The binder covers a largely helical surface of a Streptomyces tetratricopeptide repeat protein, where alanines, leucines, isoleucines and valines form a nonpolar patch among histidines and charged residues.

Target sequence: MIHAKLGDLTAAEEHLHLALDIHGLDRKRTRAIVLADLGHVQLKRGNSETALATWREFLDCADGVQSVRINDGLTNIAARVTSMPDSRAAAELGERIAARA

Starting minibinder, 75 residues: MSRSERDEMLEVMLDFLSEFIDKVIDSDSEAASRLMNEMKSMSSAALKALEAPSEDGLEEFKRAAERMRRVLKKN

A model of the two together, with the target as the first chain:
Amino acid sequence: MIHAKLGDLTAAEEHLHLALDIHGLDRKRTRAIVLADLGHVQLKRGNSETALATWREFLDCADGVQSVRINDGLTNIAARVTSMPDSRAAAELGERIAARA
Amino acid sequence: MSRSERDEMLEVMLDFLSEFIDKVIDSDSEAASRLMNEMKSMSSAALKALEAPSEDGLEEFKRAAERMRRVLKKN
């Protein structure tokens, strides 16, 4: 399911890592939004375990934060982890998302 | 740079980052390529503005954001 060229995904992940540096730790909302996107790119690159770890960090950052973009991220991540039935880490993410709702 | 200006810059950056990532994920490589240099410029200017608050870094960011808006408008 890779629709973009490898170079585009590499550049996208590079920019997402730079965005994490820019937003800093005391900007929970913006950091969480970047982490959600980073996980999607990591998954598209085939790095599913890395993506799941990134999304765990997303959930930690998003705890207690109200945002439309964060809610959209939660919905998208929930859909993605449903398609990973053989992953214990994905099941744990799905349970955390469900408990948050 | 004021806290309000910093927050506004970061919000604009998130909006463009999301659009860039959408182009990459939707396999619109032509659009992603057109945005790539502007994303690099915008991220560099944002980092510069955050590390050493100055009007130069914010102005560079605003110029990069305007260029990205024009590129997106062609799509």
């Amino acid at each position: 399911m890779i629709h973009a060229k490898l170079g585009d995904l590499t550049a996208a992940e590079e920019h997402l890592h730079l965005a994490l540096d820019i937003h800093g730790l005391d900007r929970k909302r913006t950091r969480a939004i970047v982490l959600a996107d980073l996980g999607h790119v990591q998954l598209k690159r085939g790095n599913s375990e890395t993506a799941l770890a990134t999304w765990r960090e997303f959930l930690d950052c998003a705890d207690g934060v109200q945002s439309v973009r964060i809610n959209d991220g939660l919905t998208n991540i929930a859909a993605r982890v449903t398609s990973m039935p053989d992953s214990r880490a994905a099941a744990e993410l799905g349970e955390r998302i469900a408990a948050r709702a | 740079m004021s806290r309000s200006e910093r927050d506004e810059m970061l919000e604009v950056m998130l909006d463009f980052l999301s659009e860039f990532i959408d182009k990459v994920i939707d396999s619109d490589s032509e659009a992603a390529s057109r945005l790539m240099n502007e994303m690099k410029s915008m991220s560099s200017a944002a980092l510069k503005a955050l590390e050493a608050p100055s009007e130069d870094g914010l102005e560079e960011f605003k110029r990069a954001a305007e260029r990205m808006r024009r590129v997106l408008k062609k799509n």

Two binder helices meet this surface. Helix 1 runs from target Arg29 and Arg69, across Ile33 and Leu16, to Leu9 and Ala12. Helix 2 returns along target Asp8, His15 and Ile22. Each candidate makes one or more swaps in the template, the best design so far. All structures and outcomes here come from computation, and none from experiment.

## Candidate 1: Val24Trp

Binder Val24, late in helix 1, rests against target Asp8, Leu9 and Ala12. With tryptophan there, the candidate ranks far worse. No reliable binding pose emerges, plausibly because the indole is too large for a site against the target helix.

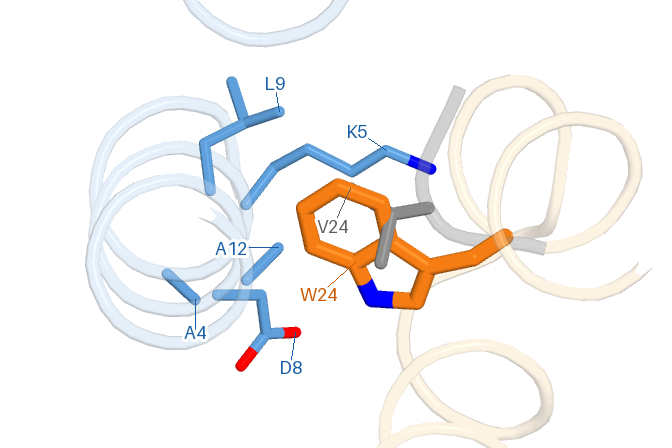
Val24Trp near target Asp8, Leu9 and Ala12, with the old side chain gray, the new one orange and target residues blue. Dashes in these pictures mark polar contacts in a single prediction; the description keeps to bonds found in a majority of the models.

## Candidate 2: Ile21Leu, Met39Leu, Ser43Tyr

Binder Ile21 contacts target Ala12, Leu16 and Val41. On helix 2, Met39 lies against target His15, while Ser43 grazes His15 and Leu18. The combination underperforms in silico. The binder cannot be placed with confidence, and the three effects cannot be separated.

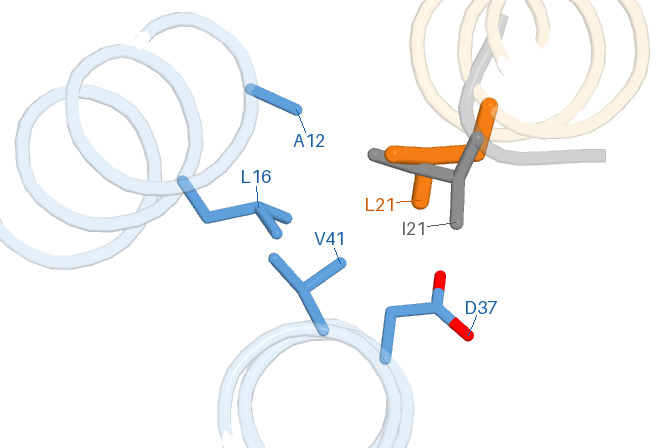
Ile21Leu among target Ala12, Leu16, Asp37 and Val41.

## Candidate 3: Arg6Leu, Leu10Val, Pro53Gly

Binder Leu10 sits against target Ile22 and His23, whereas Arg6 and the loop residue Pro53 have no lasting contact. The calculation strongly disfavors this set and leaves the pose uncertain. Valine may fall short of the target, or glycine may loosen the loop.

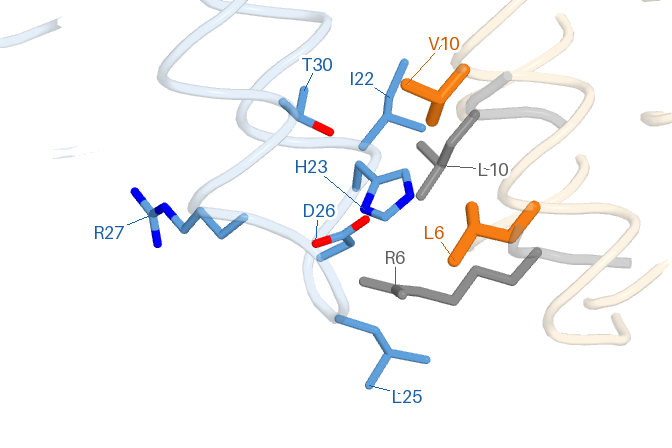
Leu10Val and Arg6Leu near target Ile22, His23, Leu25 and Arg27.

## Candidate 4: Met39Leu

Binder Met39, which leans on target His15, now changes alone. The modelled interface deteriorates sharply, with no dependable pose. Flexible, unbranched methionine probably fits the histidine ring in a way leucine cannot, so this swap may also have burdened candidate 2.

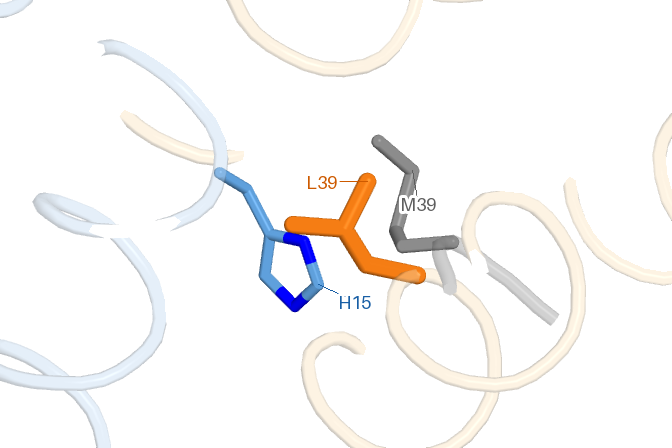
Met39Leu beside target His15.

## Candidate 5: Glu11Gln, Leu47Ile

Binder Glu11 forms a salt bridge with target Arg29, and binder Leu47 covers target Leu18 and Ile22. The pair ranks far worse. Without a trustworthy pose, the lost charge and the altered branching both remain possible causes.

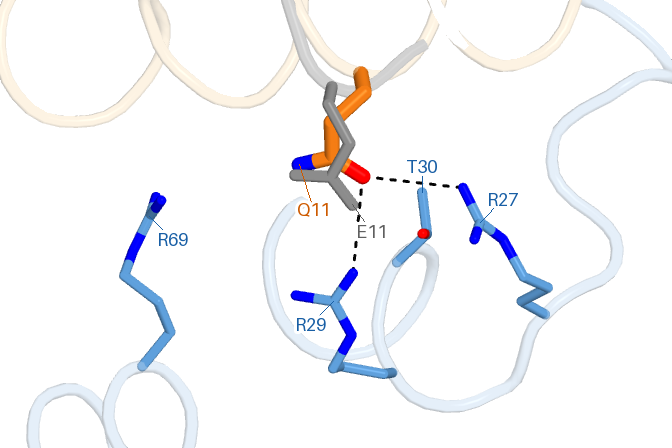
Glu11Gln with target Arg27, Arg29, Thr30 and Arg69.

## Candidate 6: Ile21Val, Ser43Leu

Binder Ile21, against target Ala12, Leu16 and Val41, loses a carbon. Binder Ser43, scarcely reaching target His15 and Leu18, becomes larger and nonpolar. This candidate outperforms the starting design in silico and becomes the template.

Leu43 spreads over target His15, Leu18, Ala19 and Ile22, while Val21 keeps Leu16 and Val41. Binder Glu11 adds a salt bridge to target Arg69, and binder Val24 and Ser27 gain backbone hydrogen bonds with target Lys5, though Val24 leaves Leu9 and Ala12. Filling the nonpolar space at position 43 is a likely explanation, but neither swap is tested alone.

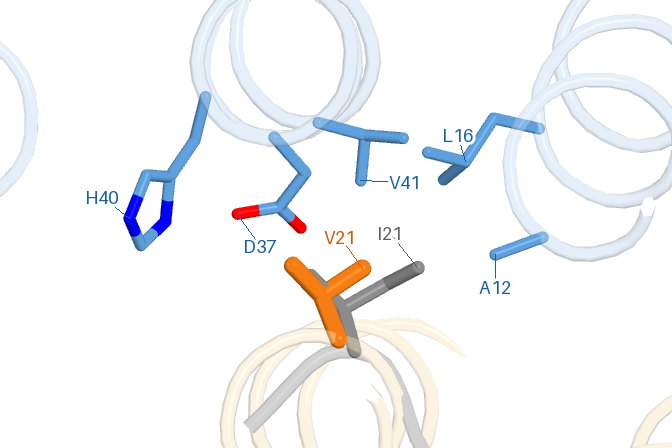
Ile21Val near target Ala12, Leu16, Asp37 and Val41.

## Candidate 7: Val24Lys

Binder Val24 now touches target Asp8 and has a backbone hydrogen bond with Lys5. Lysine is heavily disfavored by the calculation, and no clear pose results. Despite the nearby aspartate, a long charged chain seems to suit this site as poorly as tryptophan, suggesting limited room.

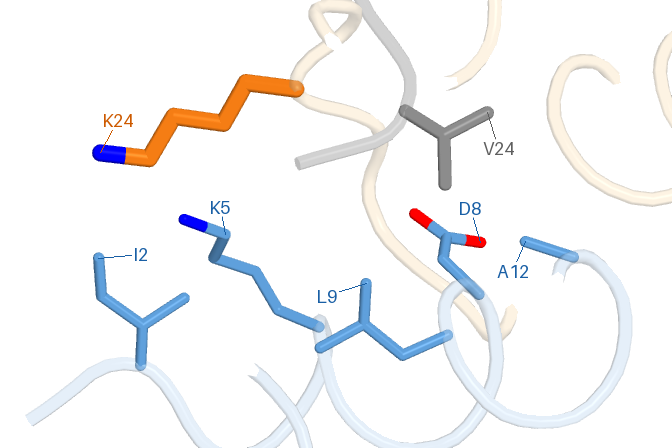
Val24Lys beside target Lys5, Asp8, Leu9 and Ala12.

## Candidate 8: Glu11Pro, Val24Leu, Lys40Gln

Binder Glu11 pairs with target Arg29 and Arg69, Val24 meets target Lys5 and Asp8, and Lys40 brushes target His15. Together the swaps underperform by a wide margin in silico.

Pro11 loses the salt bridges, Leu24 keeps the Lys5 bond but leaves Asp8, and Gln40 settles against His15. Binder Phe20 and Met36 also lose contacts with that histidine. Proline, which removes a charge and tends to distort helices, is a reasonable but unproven suspect.

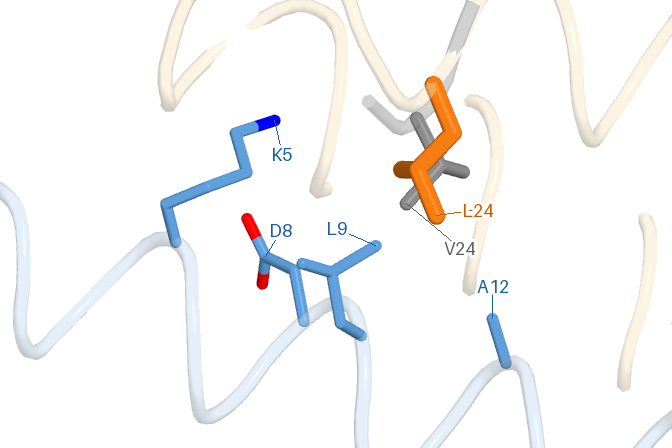
Val24Leu with target Lys5, Asp8, Leu9 and Ala12.

## Candidate 9: Leu50Gln

Binder Leu50, at the end of helix 2, contacts Ile22 in a target loop. With glutamine the modelled interface improves, and the swap joins the template. Gln50 lies against target His23 and hydrogen-bonds to its backbone. Loops often leave backbone groups unpaired, which probably makes an amide more useful here than a hydrocarbon.

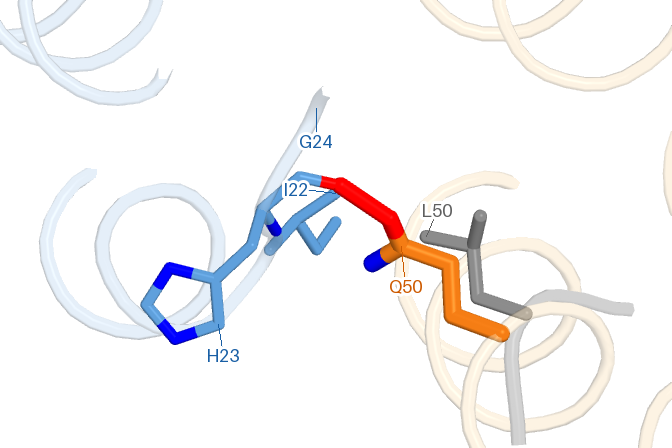
Leu50Gln beside target Ile22, His23 and Gly24.

## Candidate 10: Lys40Ser

In this template, binder Lys40 rests on target His15. Serine leaves the ranking essentially unchanged and is not kept. It hydrogen-bonds to His15, perhaps exchanging one modest contact for another.

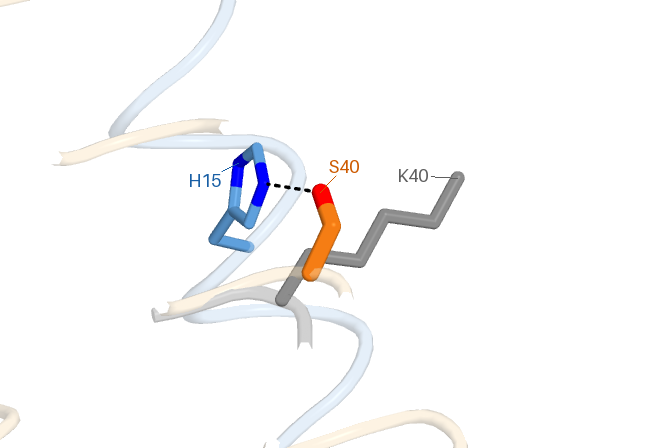
Lys40Ser next to target His15.

## Candidate 11: Glu11Gln

Binder Glu11, salt-bridged to target Arg29 and Arg69, alone becomes its neutral counterpart. The candidate ranks worse. Gln11 retains only a hydrogen bond to Arg29, and new hydrogen bonds from binder Leu14 and Ser18 to Arg69 do not compensate. Because the side chains are similar in size, the charge itself appears to matter.

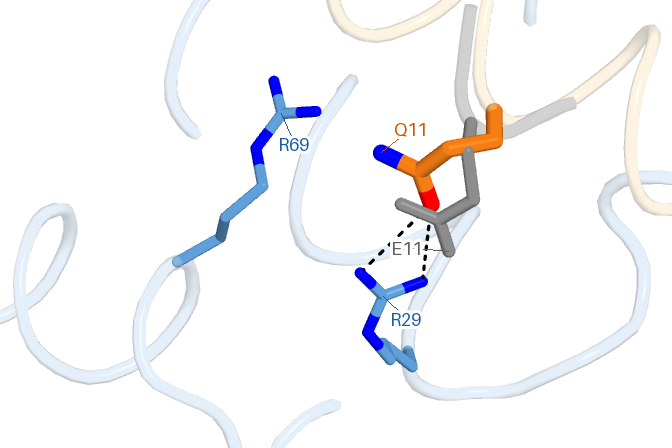
Glu11Gln with target Arg29 and Arg69.

## Candidate 12: Val21Ile, Ile25Trp, Ser29Thr

Binder Val21 contacts target Leu16 and Val41, Ile25 covers target His40 and Lys44, and Ser29 skims target Ala4 and Asp8. The modelled interface deteriorates greatly.

Ile21 adds target Asp37 and Thr29 stays marginal, but Trp25 moves over to target Lys5 and Leu9. Binder Leu17 loses target Leu16 and Val34, and binder Met36 loses its packing against His15. The bulky indole may disturb the seating of both helices, although its effect is not isolated.

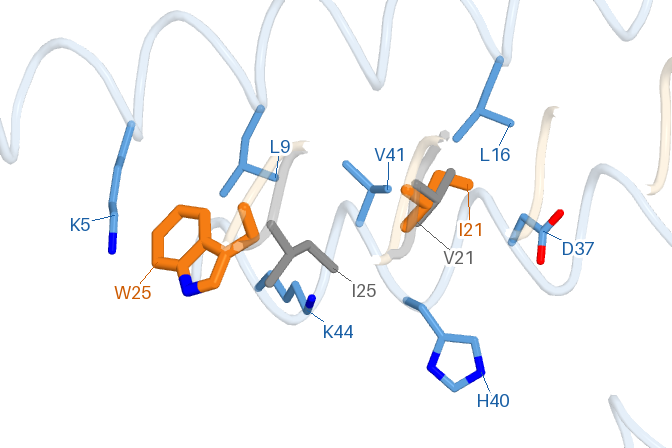
Val21Ile and Ile25Trp among target Lys5, Leu9, Leu16, His40, Val41 and Lys44.

## Candidate 13: Leu14Ile

Binder Leu14 lies over target Thr30 and Ile33. Its isomer performs about equally in silico, so leucine stays. Ile14 keeps both partners and adds target His23, but the binder loses the Glu11 bridge to Arg69 and the Gln50 bond to His23. Gains and losses may cancel.

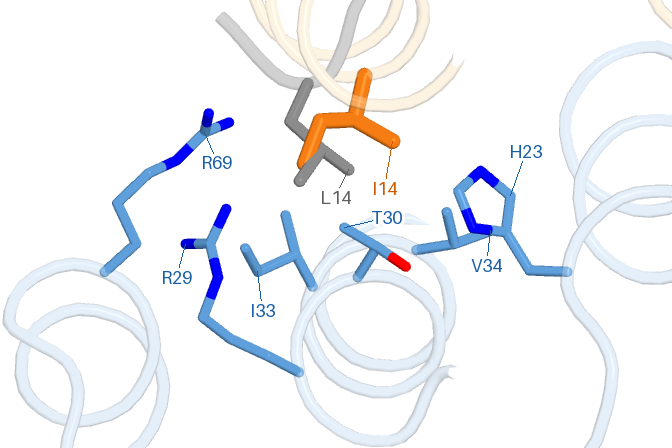
Leu14Ile near target His23, Thr30, Ile33 and Arg69.

## Candidate 14: Ser27Tyr

Ser27, in the binder loop between helices 1 and 2, has a backbone hydrogen bond with target Lys5. The calculation shows no real preference, and the template is unchanged. Tyr27 lies against Lys5 instead, suggesting that this edge accepts either kind of contact.

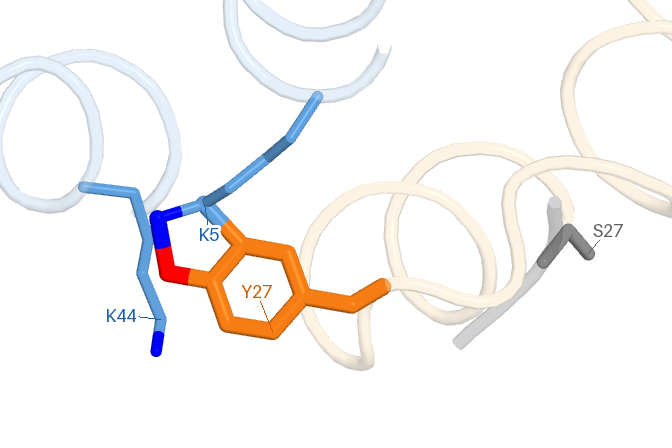
Ser27Tyr near target Lys5 and Lys44, with the old binder laid onto the new pose.

## Candidate 15: Arg6Phe, Phe20Tyr, Asp26Glu

Binder Arg6 only just reaches target His23, Phe20 rests on target Ala12 and His15, and Asp26 has no persistent partner. The calculation favors this candidate, which becomes the template.

Tyr20 preserves the ring contacts and adds a hydrogen bond to the backbone of target Ala12. Phe6 only grazes the target loop, and Glu26 remains free. Binder Val24 regains target Leu9 and Ala12, while Val21 trades target Val41 for Asp37. The tyrosine hydroxyl offers the most direct explanation, but the gain belongs to the set.

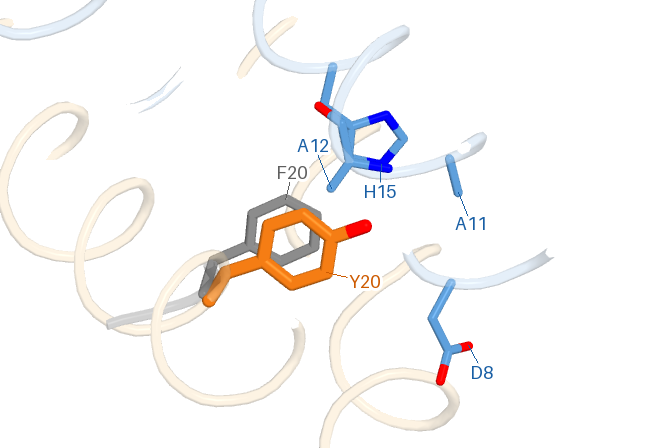
Phe20Tyr with target Asp8, Ala11, Ala12 and His15.

## Candidate 16: Tyr20Phe, Ser27Gly, Leu47Ala

Binder Tyr20 hydrogen-bonds to target Ala12, Ser27 bonds to and touches target Lys5, and Leu47 covers target Asp21 and Ile22. Trimming all three gives a design that ranks worse. Phe20 keeps its packing without the hydrogen bond, Gly27 loses Lys5, and Ala47 hardly reaches Ile22. Any of these losses could contribute.

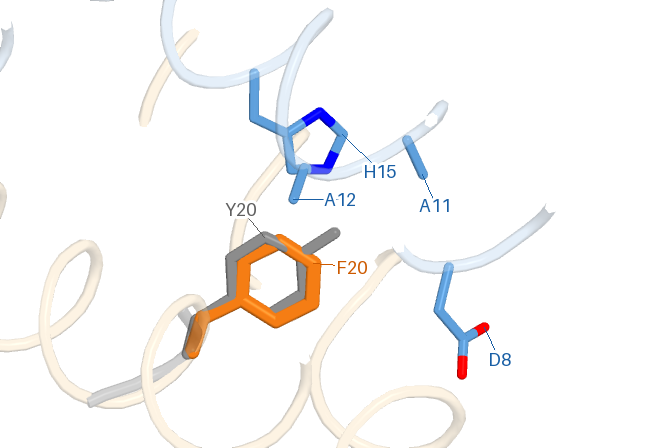
Tyr20Phe beside target Asp8, Ala11, Ala12 and His15.

## What the target asks of a binder

The best design is candidate 15, which ranks far better than the start and has a confidently predicted interface. It carries Arg6Phe, Phe20Tyr, Ile21Val, Asp26Glu, Ser43Leu and Leu50Gln.

Final sequence: MSRSEFDEMLEVMLDFLSEYVDKVIESDSEAASRLMNEMKSMLSAALKAQEAPSEDGLEEFKRAAERMRRVLKKN

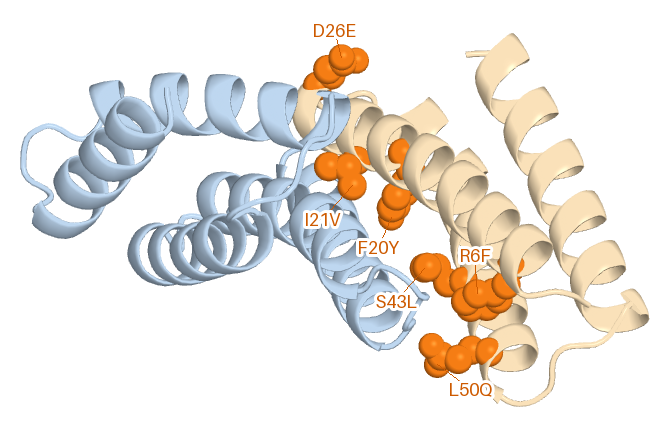
The final complex, with the target pale blue, the binder pale orange and side chains that differ from the start as orange spheres.

Single swaps give the firmest lessons. The predictions favor a negative charge at binder position 11 facing target Arg29 and Arg69, a compact valine at 24 against target Asp8, Leu9 and Ala12, methionine at 39 on target His15, and a hydrogen-bonding amide at 50 for the target's loop backbone.

With less certainty, grouped swaps favor tyrosine at binder position 20, valine at 21 and leucine at 43, with the aliphatic Leu10, Ile25 and Leu47 retained. Position 14 accepts leucine or isoleucine, and positions 27 and 40 allow some variation.

The predictions argue against bulk or positive charge at 24, leucine at 39 and loss of the charge at 11. More tentatively, they disfavor proline within helix 1, tryptophan at 25 and shortening the leucines that cover target Ile22.